The target is arsenate reductase from Loigolactobacillus, and the binder is a nanobody (VHH). The sequence given may cover only one domain of the protein.

Target sequence: MMIQMYFHTSDPAKNKMARWFQQHQISLQSRNILRQPLTRPEIKHLFLMTANGSDDLLAKRSKATQALALDLEKLSFNQLVALIQKHPQILKNPIVFDDRSLLTGFNLEKVGVFIPQKQRKKERRSLFDQLYSAELI

Starting nanobody: QVQLVESGGGLVQAGGSLRLSCGASGTTFSIVIMGWYRQASGKQRELVASINSSGNTYYADSVKGRFTISRDNAKNTVYLQMNSLKPEDTAVYYCKASQFVYGDLDEYWGQGTQVTVSS

Backbone model:
Amino acid sequence: MMIQMYFHTSDPAKNKMARWFQQHQISLQSRNILRQPLTRPEIKHLFLMTANGSDDLLAKRSKATQALALDLEKLSFNQLVALIQKHPQILKNPIVFDDRSLLTGFNLEKVGVFIPQKQRKKERRSLFDQLYSAELI
Amino acid sequence: QVQLVESGGGLVQAGGSLRLSCGASGTTFSIVIMGWYRQASGKQRELVASINSSGNTYYADSVKGRFTISRDNAKNTVYLQMNSLKPEDTAVYYCKASQFVYGDLDEYWGQGTQVTVSS
Repeated sequence: MMIQMYFHTSDPAKNKMARWFQQHQISLQSRNILRQPLTRPEIKHLFLMTANGSDDLLAKRSKATQALALDLEKLSFNQLVALIQKHPQILKNPIVFDDRSLLTGFNLEKVGVFIPQKQRKKERRSLFDQLYSAELI
Repeated sequence: QVQLVESGGGLVQAGGSLRLSCGASGTTFSIVIMGWYRQASGKQRELVASINSSGNTYYADSVKGRFTISRDNAKNTVYLQMNSLKPEDTAVYYCKASQFVYGDLDEYWGQGTQVTVSS
């Protein structure tokens, strides 16, 4: 399973996200969505992965979004997808996801969901082994 | 075919005013966004102001308080009232319109009108 990162801006949140995955040795496939635009199926897939739809995916207070001067709540779903495809800078940045989880923006409390279960079990076991070994001295 | 016809550009002294107009024709679909962009020589095109069909507006920081965007939905026409003009406002001003056509977002540009502010 490959973890994907979509970004449109190399801002602090995107840079922190990339650094976190590198530090944890977790492979991350990055895509600049201004250079490799999203398809409508790819955008619809992001919506399927959210609990709250546009509230999860859209940077509603960003300059890019406000510059459209649109009432996003009045758009049909297909119109919203077309708008995002044309103006990807209205998305939150970055967006990271796999087949189970999606995270927008860098959030240290939530990003740990992308650590593989085998790696999390190894880390717990290694800590336990270190504590046990210290007792033998 | 959607056509955007711009007018109102010209030469004006600093501190003066101009009013740009842009009418959209050639469509039966609702134009959801209209706006003005500008491009000074050697610079990237930048957003100046935009307005949706409900009258919600956005302004670039550099023009807030000096420029006012408005629209007449019945005529599909957008206006930019430009007051307290500065030499830095010198640029080609482009009208932009966006509409949804059968699930697609189509965007159209005017040919541009020159605004020159002399000091």

Numbering is sequential along each chain, without an antibody scheme. The site comprises target Arg40 and a stretch of helix and loop from Lys63 to His87, with exposed backbone, several leucines and basic side chains. The nanobody approaches it with all three CDR loops and some framework. All structures and outcomes here are computed, so the effects are plausible but untested by experiment.

## Mutant 1: N52K

The replacement N52K is predicted to impair binding severely. In the starting design, Asn52 of CDR2 hydrogen-bonds to the backbone of target Ala69 and rests against Ala69 and Leu70. With lysine, the complex cannot be modelled reliably. A long, charged side chain probably fits poorly so close to the target loop, and the starting design is kept.

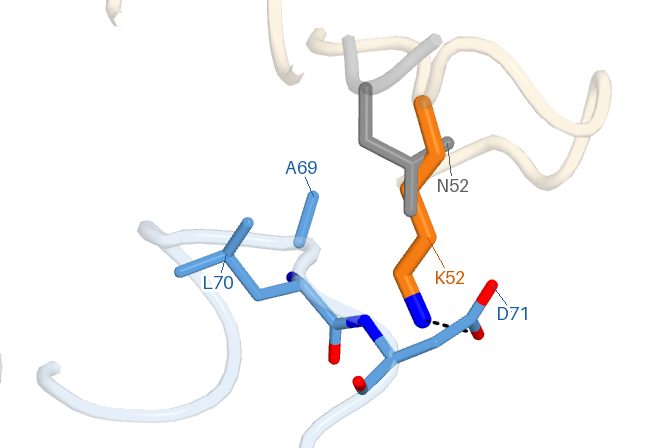
N52K beside target Ala69, Leu70 and Asp71, with the old side chain gray, the new one orange and target residues blue. The close-ups each come from a single predicted structure, whose polar contacts are dashed; only those that persist from model to model count as bonds in the text.

## Mutant 2: E107H

E107H, in CDR3, is predicted to impair binding greatly. Glu107 lies against target Lys86 and hydrogen-bonds to His87, whereas the histidine mutant has no dependable placement. An acid presumably suits this basic patch better than a mostly neutral ring, so Glu107 stays.

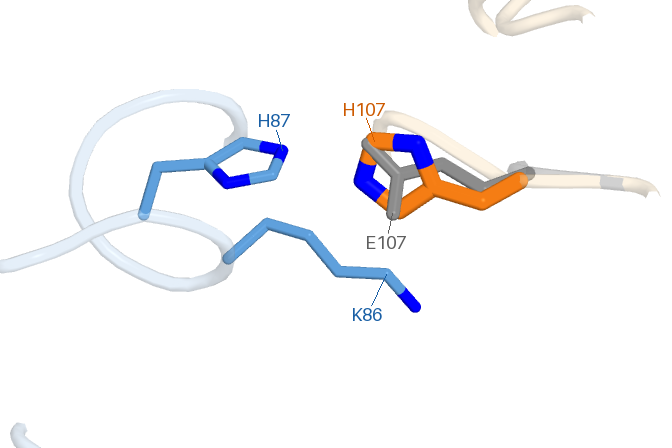
E107H laid onto the earlier design's pose, with target Lys86 and His87.

## Mutant 3: S50M

S50M is predicted to impair binding strongly. Ser50 of CDR2 hydrogen-bonds to the backbone of target Ala67. Methionine lacks the hydroxyl and needs much more room, and its binding mode is uncertain. The replacement is dropped.

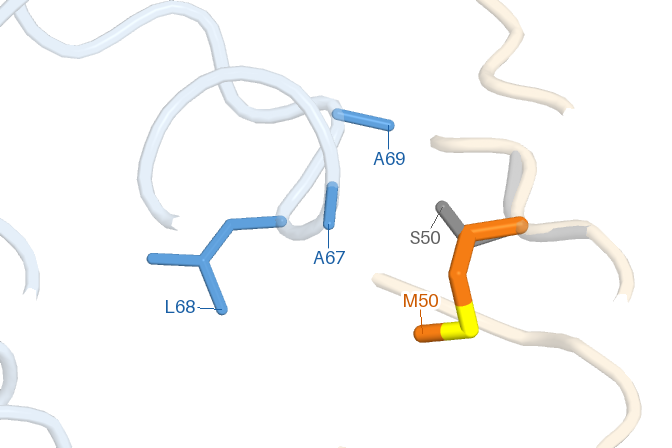
S50M beside target Ala67, Leu68 and Ala69.

## Mutant 4: S50P

With S50P, predicted binding is essentially unchanged, and Ser50 is retained. Proline gives up the hydrogen bond but makes nonpolar contact with target Ala67 and Ala69. The bond thus seems replaceable, which points to size as methionine's likelier problem.

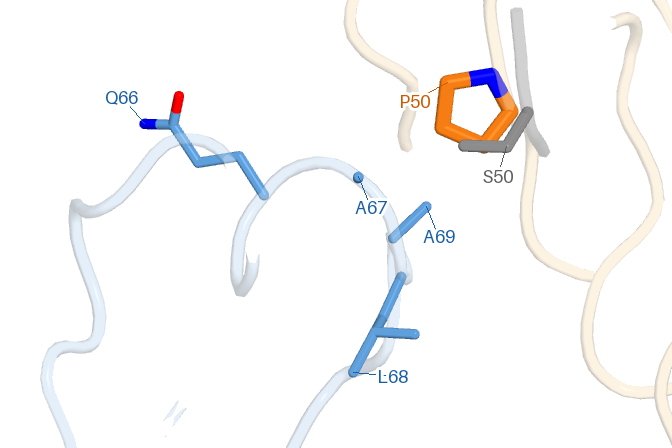
S50P beside target Gln66, Ala67, Leu68 and Ala69.

## Mutant 5: F100D+L105M

Together, F100D+L105M are predicted to impair binding severely, and neither is kept. In CDR3, Phe100 covers target Leu75 and Gln79, while Leu105 touches Leu83 and Lys86. The mutant yields no trustworthy complex. Placing a charge against Leu75 is a plausible cause, but the two effects cannot be separated.

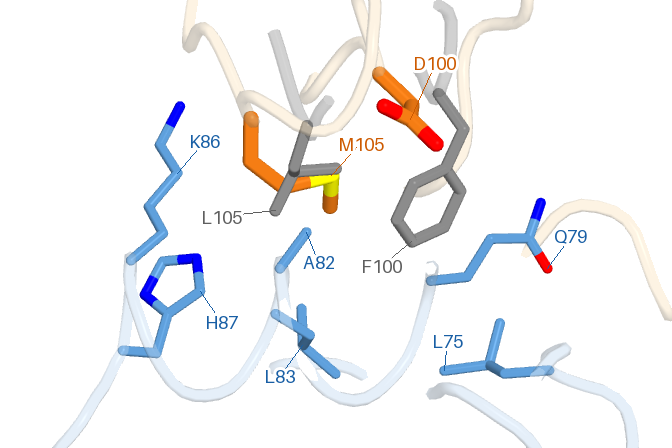
F100D+L105M with target Leu75, Gln79, Ala82, Leu83, Lys86 and His87.

## Mutant 6: F100H+D104T

The CDR3 pair F100H+D104T is predicted to impair binding greatly and is discarded. Histidine offers target Leu75 a smaller, more polar ring, and threonine cannot reproduce the salt bridge from Asp104 to target Arg40. Either could explain why the nanobody can no longer be placed with confidence.

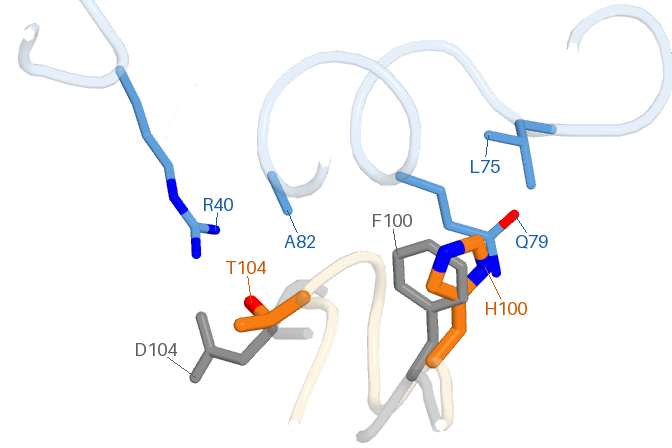
F100H+D104T laid onto the earlier design's pose, with target Arg40, Leu75, Gln79 and Ala82.

## Mutant 7: L105F

L105F is predicted to improve binding. Phenylalanine keeps leucine's contacts with target Leu83 and Lys86 and also reaches Ala82 and His87. The broader ring probably covers this end of the helix more fully, including the nonpolar stem of the lysine. This mutant becomes the best design so far.

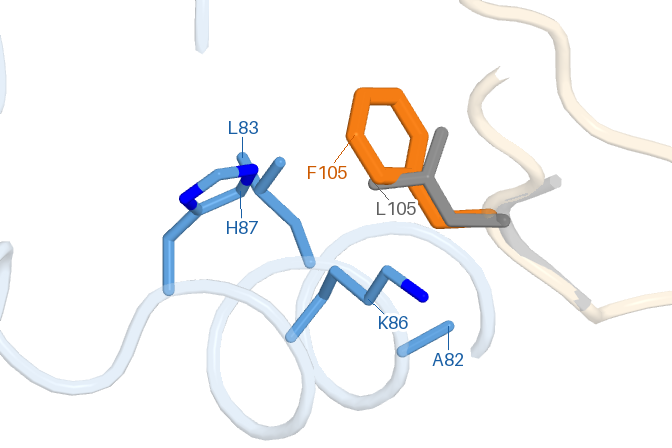
L105F against target Ala82, Leu83, Lys86 and His87.

## Mutant 8: N56W

N56W leaves predicted binding about the same and is not adopted. Asn56 of CDR2 only grazes target Ala69, while tryptophan extends to Leu70 and Asp71. The position apparently has room for a large ring, but the added contact brings no evident benefit.

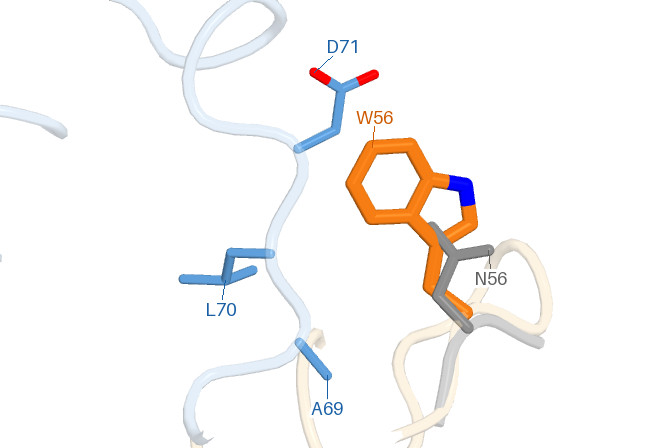
N56W near target Ala69, Leu70 and Asp71.

## Mutant 9: Y58N+G103S

Relative to the best design so far, Y58N+G103S is predicted to impair binding. In CDR2, Asn58 still touches target Gln66 and Ala67, though with a smaller side chain than tyrosine. In CDR3, Ser103 meets target Asn78 but loses the hydrogen bond from the glycine backbone to Arg40. Either change may be responsible, and both are dropped.

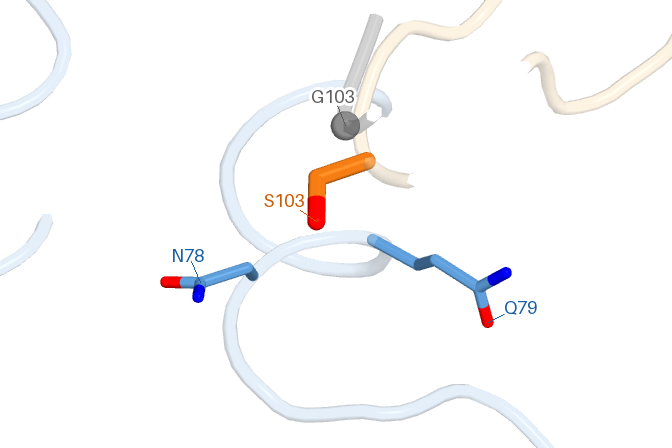
The G103S replacement of this pair, near target Asn78 and Gln79.

## Mutant 10: S54D+G103D

The combination S54D+G103D is predicted to improve binding. Ser54 of CDR2 hardly reaches target Lys74, whereas Asp54 forms a salt bridge with it. Asp103 preserves the backbone bond to target Arg40 and also lies against Asn78, forming a hydrogen bond there. Binder Glu107 loses its contact with Lys86.

The added acids plausibly complement this basic site, although their individual shares are unknown. Both join L105F in the best design so far.

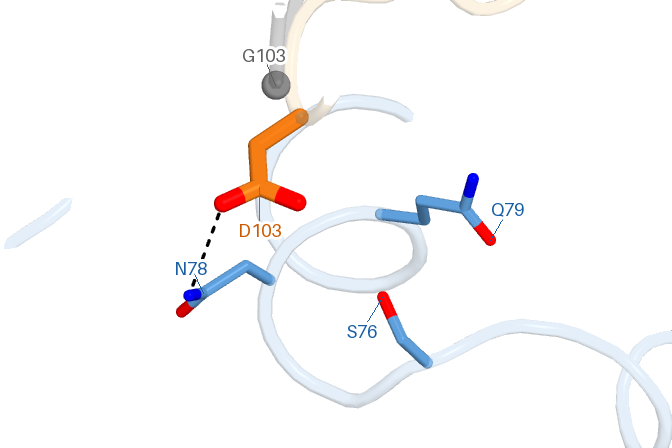
The G103D replacement of this pair, near target Ser76, Asn78 and Gln79.

## Mutant 11: D103E

D103E has little effect on predicted binding, so Asp103 stays. The longer glutamate still bonds to and touches target Asn78 and gains contact with Gln79, but the backbone bond to Arg40 disappears. That bond appears dispensable, at least when an acid here engages Asn78.

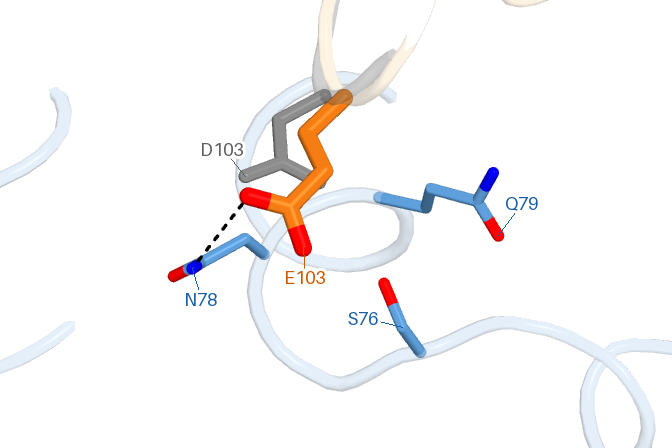
D103E near target Ser76, Asn78 and Gln79.

## Mutant 12: D103G+F105L

Restoring two starting residues with D103G+F105L is predicted to impair binding. Gly103 keeps the backbone bond to target Arg40 but loses Asn78, and Leu105 no longer reaches Ala82 or His87. Elsewhere in the binder, Glu107 regains target Lys86 and Val32 loses Leu70. The result agrees with the earlier gain from L105F but does not isolate position 103. Asp103 and Phe105 are retained.

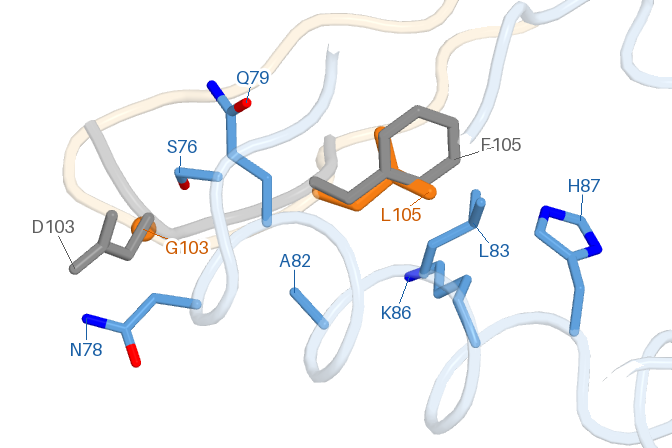
D103G+F105L with target Ser76, Asn78, Gln79, Ala82, Leu83, Lys86 and His87.

## Mutant 13: N52S

N52S is predicted to improve binding. Like asparagine, serine touches target Ala69 and hydrogen-bonds to its backbone, and binder Asn56 now settles against Ala69 too. The shorter side chain may let CDR2 sit closer, consistent with the poor result for lysine. N52S joins the best design so far.

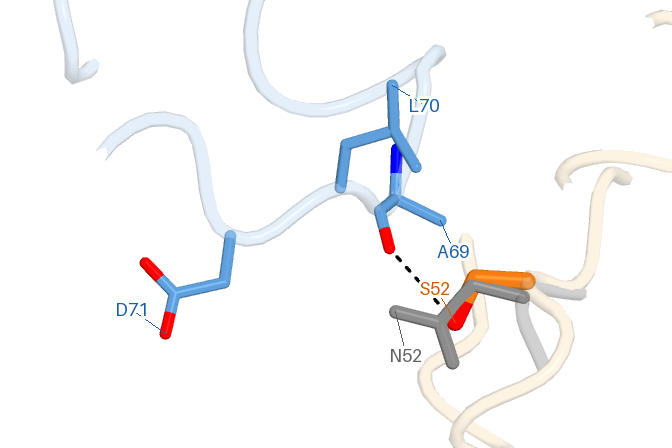
N52S beside target Ala69, Leu70 and Asp71.

## Mutant 14: F105Q

F105Q is predicted to impair binding sharply and is set aside. Phe105 spans target Ala82, Leu83, Lys86 and His87, while glutamine leaves the complex poorly defined. Taken with the leucine results, this suggests that the patch needs a hydrophobic partner, preferably a broad one.

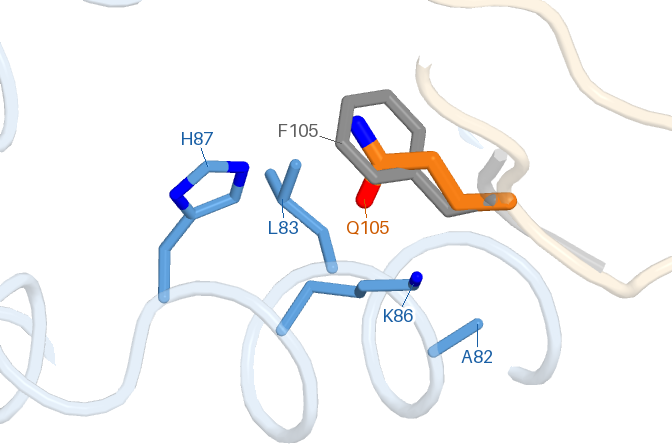
F105Q against target Ala82, Leu83, Lys86 and His87.

## Mutant 15: I33D+S52F

I33D+S52F is predicted to impair binding severely, and neither replacement is kept. Ile33 of CDR1 nestles against target Leu68 and Leu70, and Ser52 bonds to the Ala69 backbone. No reliable arrangement emerges for the mutant. A charge between the leucines could be responsible, as could a bulky ring in place of the serine.

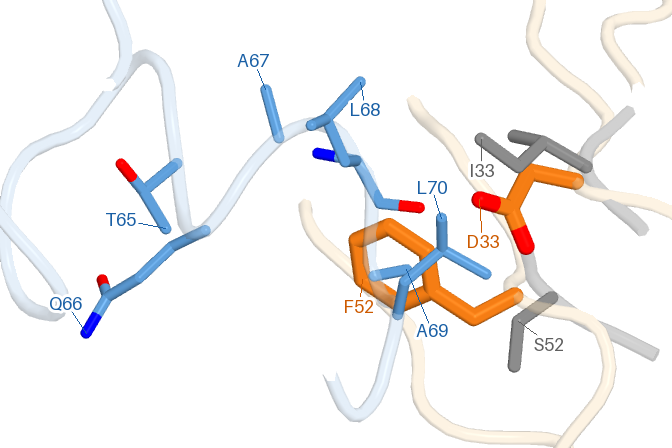
I33D+S52F laid onto the earlier design's pose, with target residues Thr65 through Leu70.

## Mutant 16: D106N

Predicted binding is about the same with D106N, which is not carried forward. Neither residue at this CDR3 position makes a persistent contact with the target. Negative charge therefore seems to matter little where it has no partner.

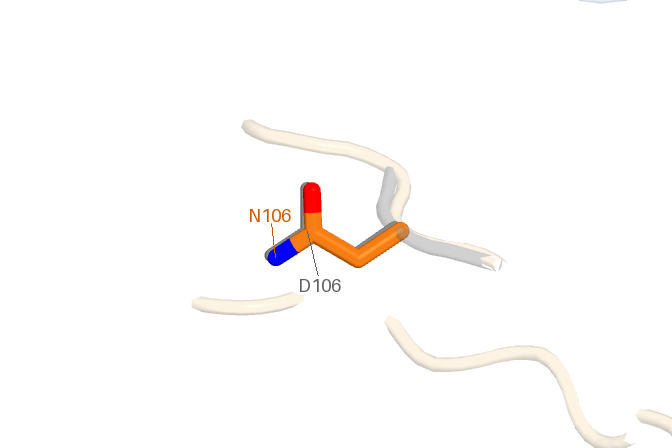
D106N, with no target residue close enough to be drawn.

## Mutant 17: F100L

F100L is predicted to impair binding greatly, so Phe100 stays. Leucine keeps the contact with target Gln79 but loses Leu75. Binder Asp103 also loses its hydrogen bond to Asn78, and Phe105 parts from Lys86 and His87. The ring at position 100 thus seems to both cover Leu75 and position the rest of CDR3, which fits the earlier results for pairs containing aspartate or histidine here.

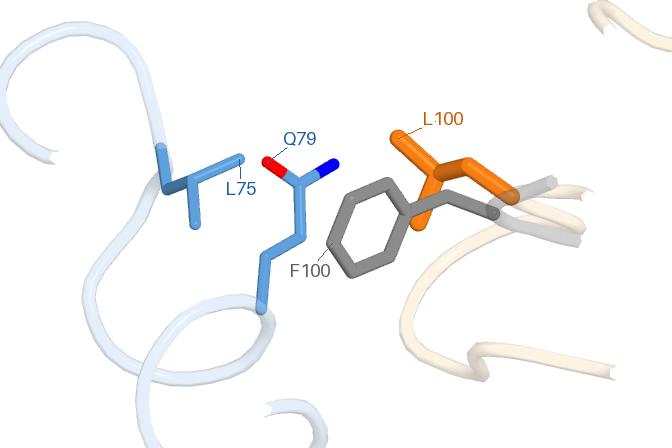
F100L beside target Leu75 and Gln79.

## Final design

The best design overall is mutant 13, carrying N52S+S54D+G103D+L105F. It is predicted to bind far better than the starting nanobody, and its interface is modelled with confidence.

Final nanobody: QVQLVESGGGLVQAGGSLRLSCGASGTTFSIVIMGWYRQASGKQRELVASISSDGNTYYADSVKGRFTISRDNAKNTVYLQMNSLKPEDTAVYYCKASQFVYDDFDEYWGQGTQVTVSS

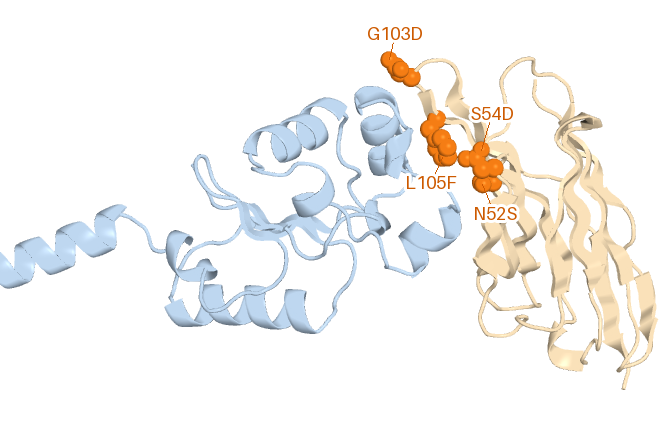
The final complex, with the target pale blue, the binder pale orange and side chains that differ from the start as orange spheres.

## What the target wants

The predictions favor phenylalanine at two CDR3 positions: 100, over target Leu75 and Gln79, and 105, over Ala82, Leu83, Lys86 and His87. Beside the target backbone at Ala67 and Ala69, they favor compact residues, with serine or proline at binder position 50 and serine at 52.

Around these, the models favor acids with specific partners: Glu107 at target Lys86 and His87, Asp54 at Lys74, Asp104 at Arg40, and aspartate or glutamate at 103 facing Asn78. Asp54 and Asp104 are never varied alone, so their individual value is less certain. The same holds for binder Ile33 against target Leu68 and Leu70, and Tyr58 against Gln66 and Ala67. Binder Val32, Leu47 and Asp61, which meet Leu70, Ala67 and Lys63 respectively, are untested.

The predictions argue against long or bulky side chains at binder positions 50 and 52, smaller or polar residues at 100 and 105, and histidine at 107. The replacements tried at 56 and 106 are tolerated but offer no predicted gain.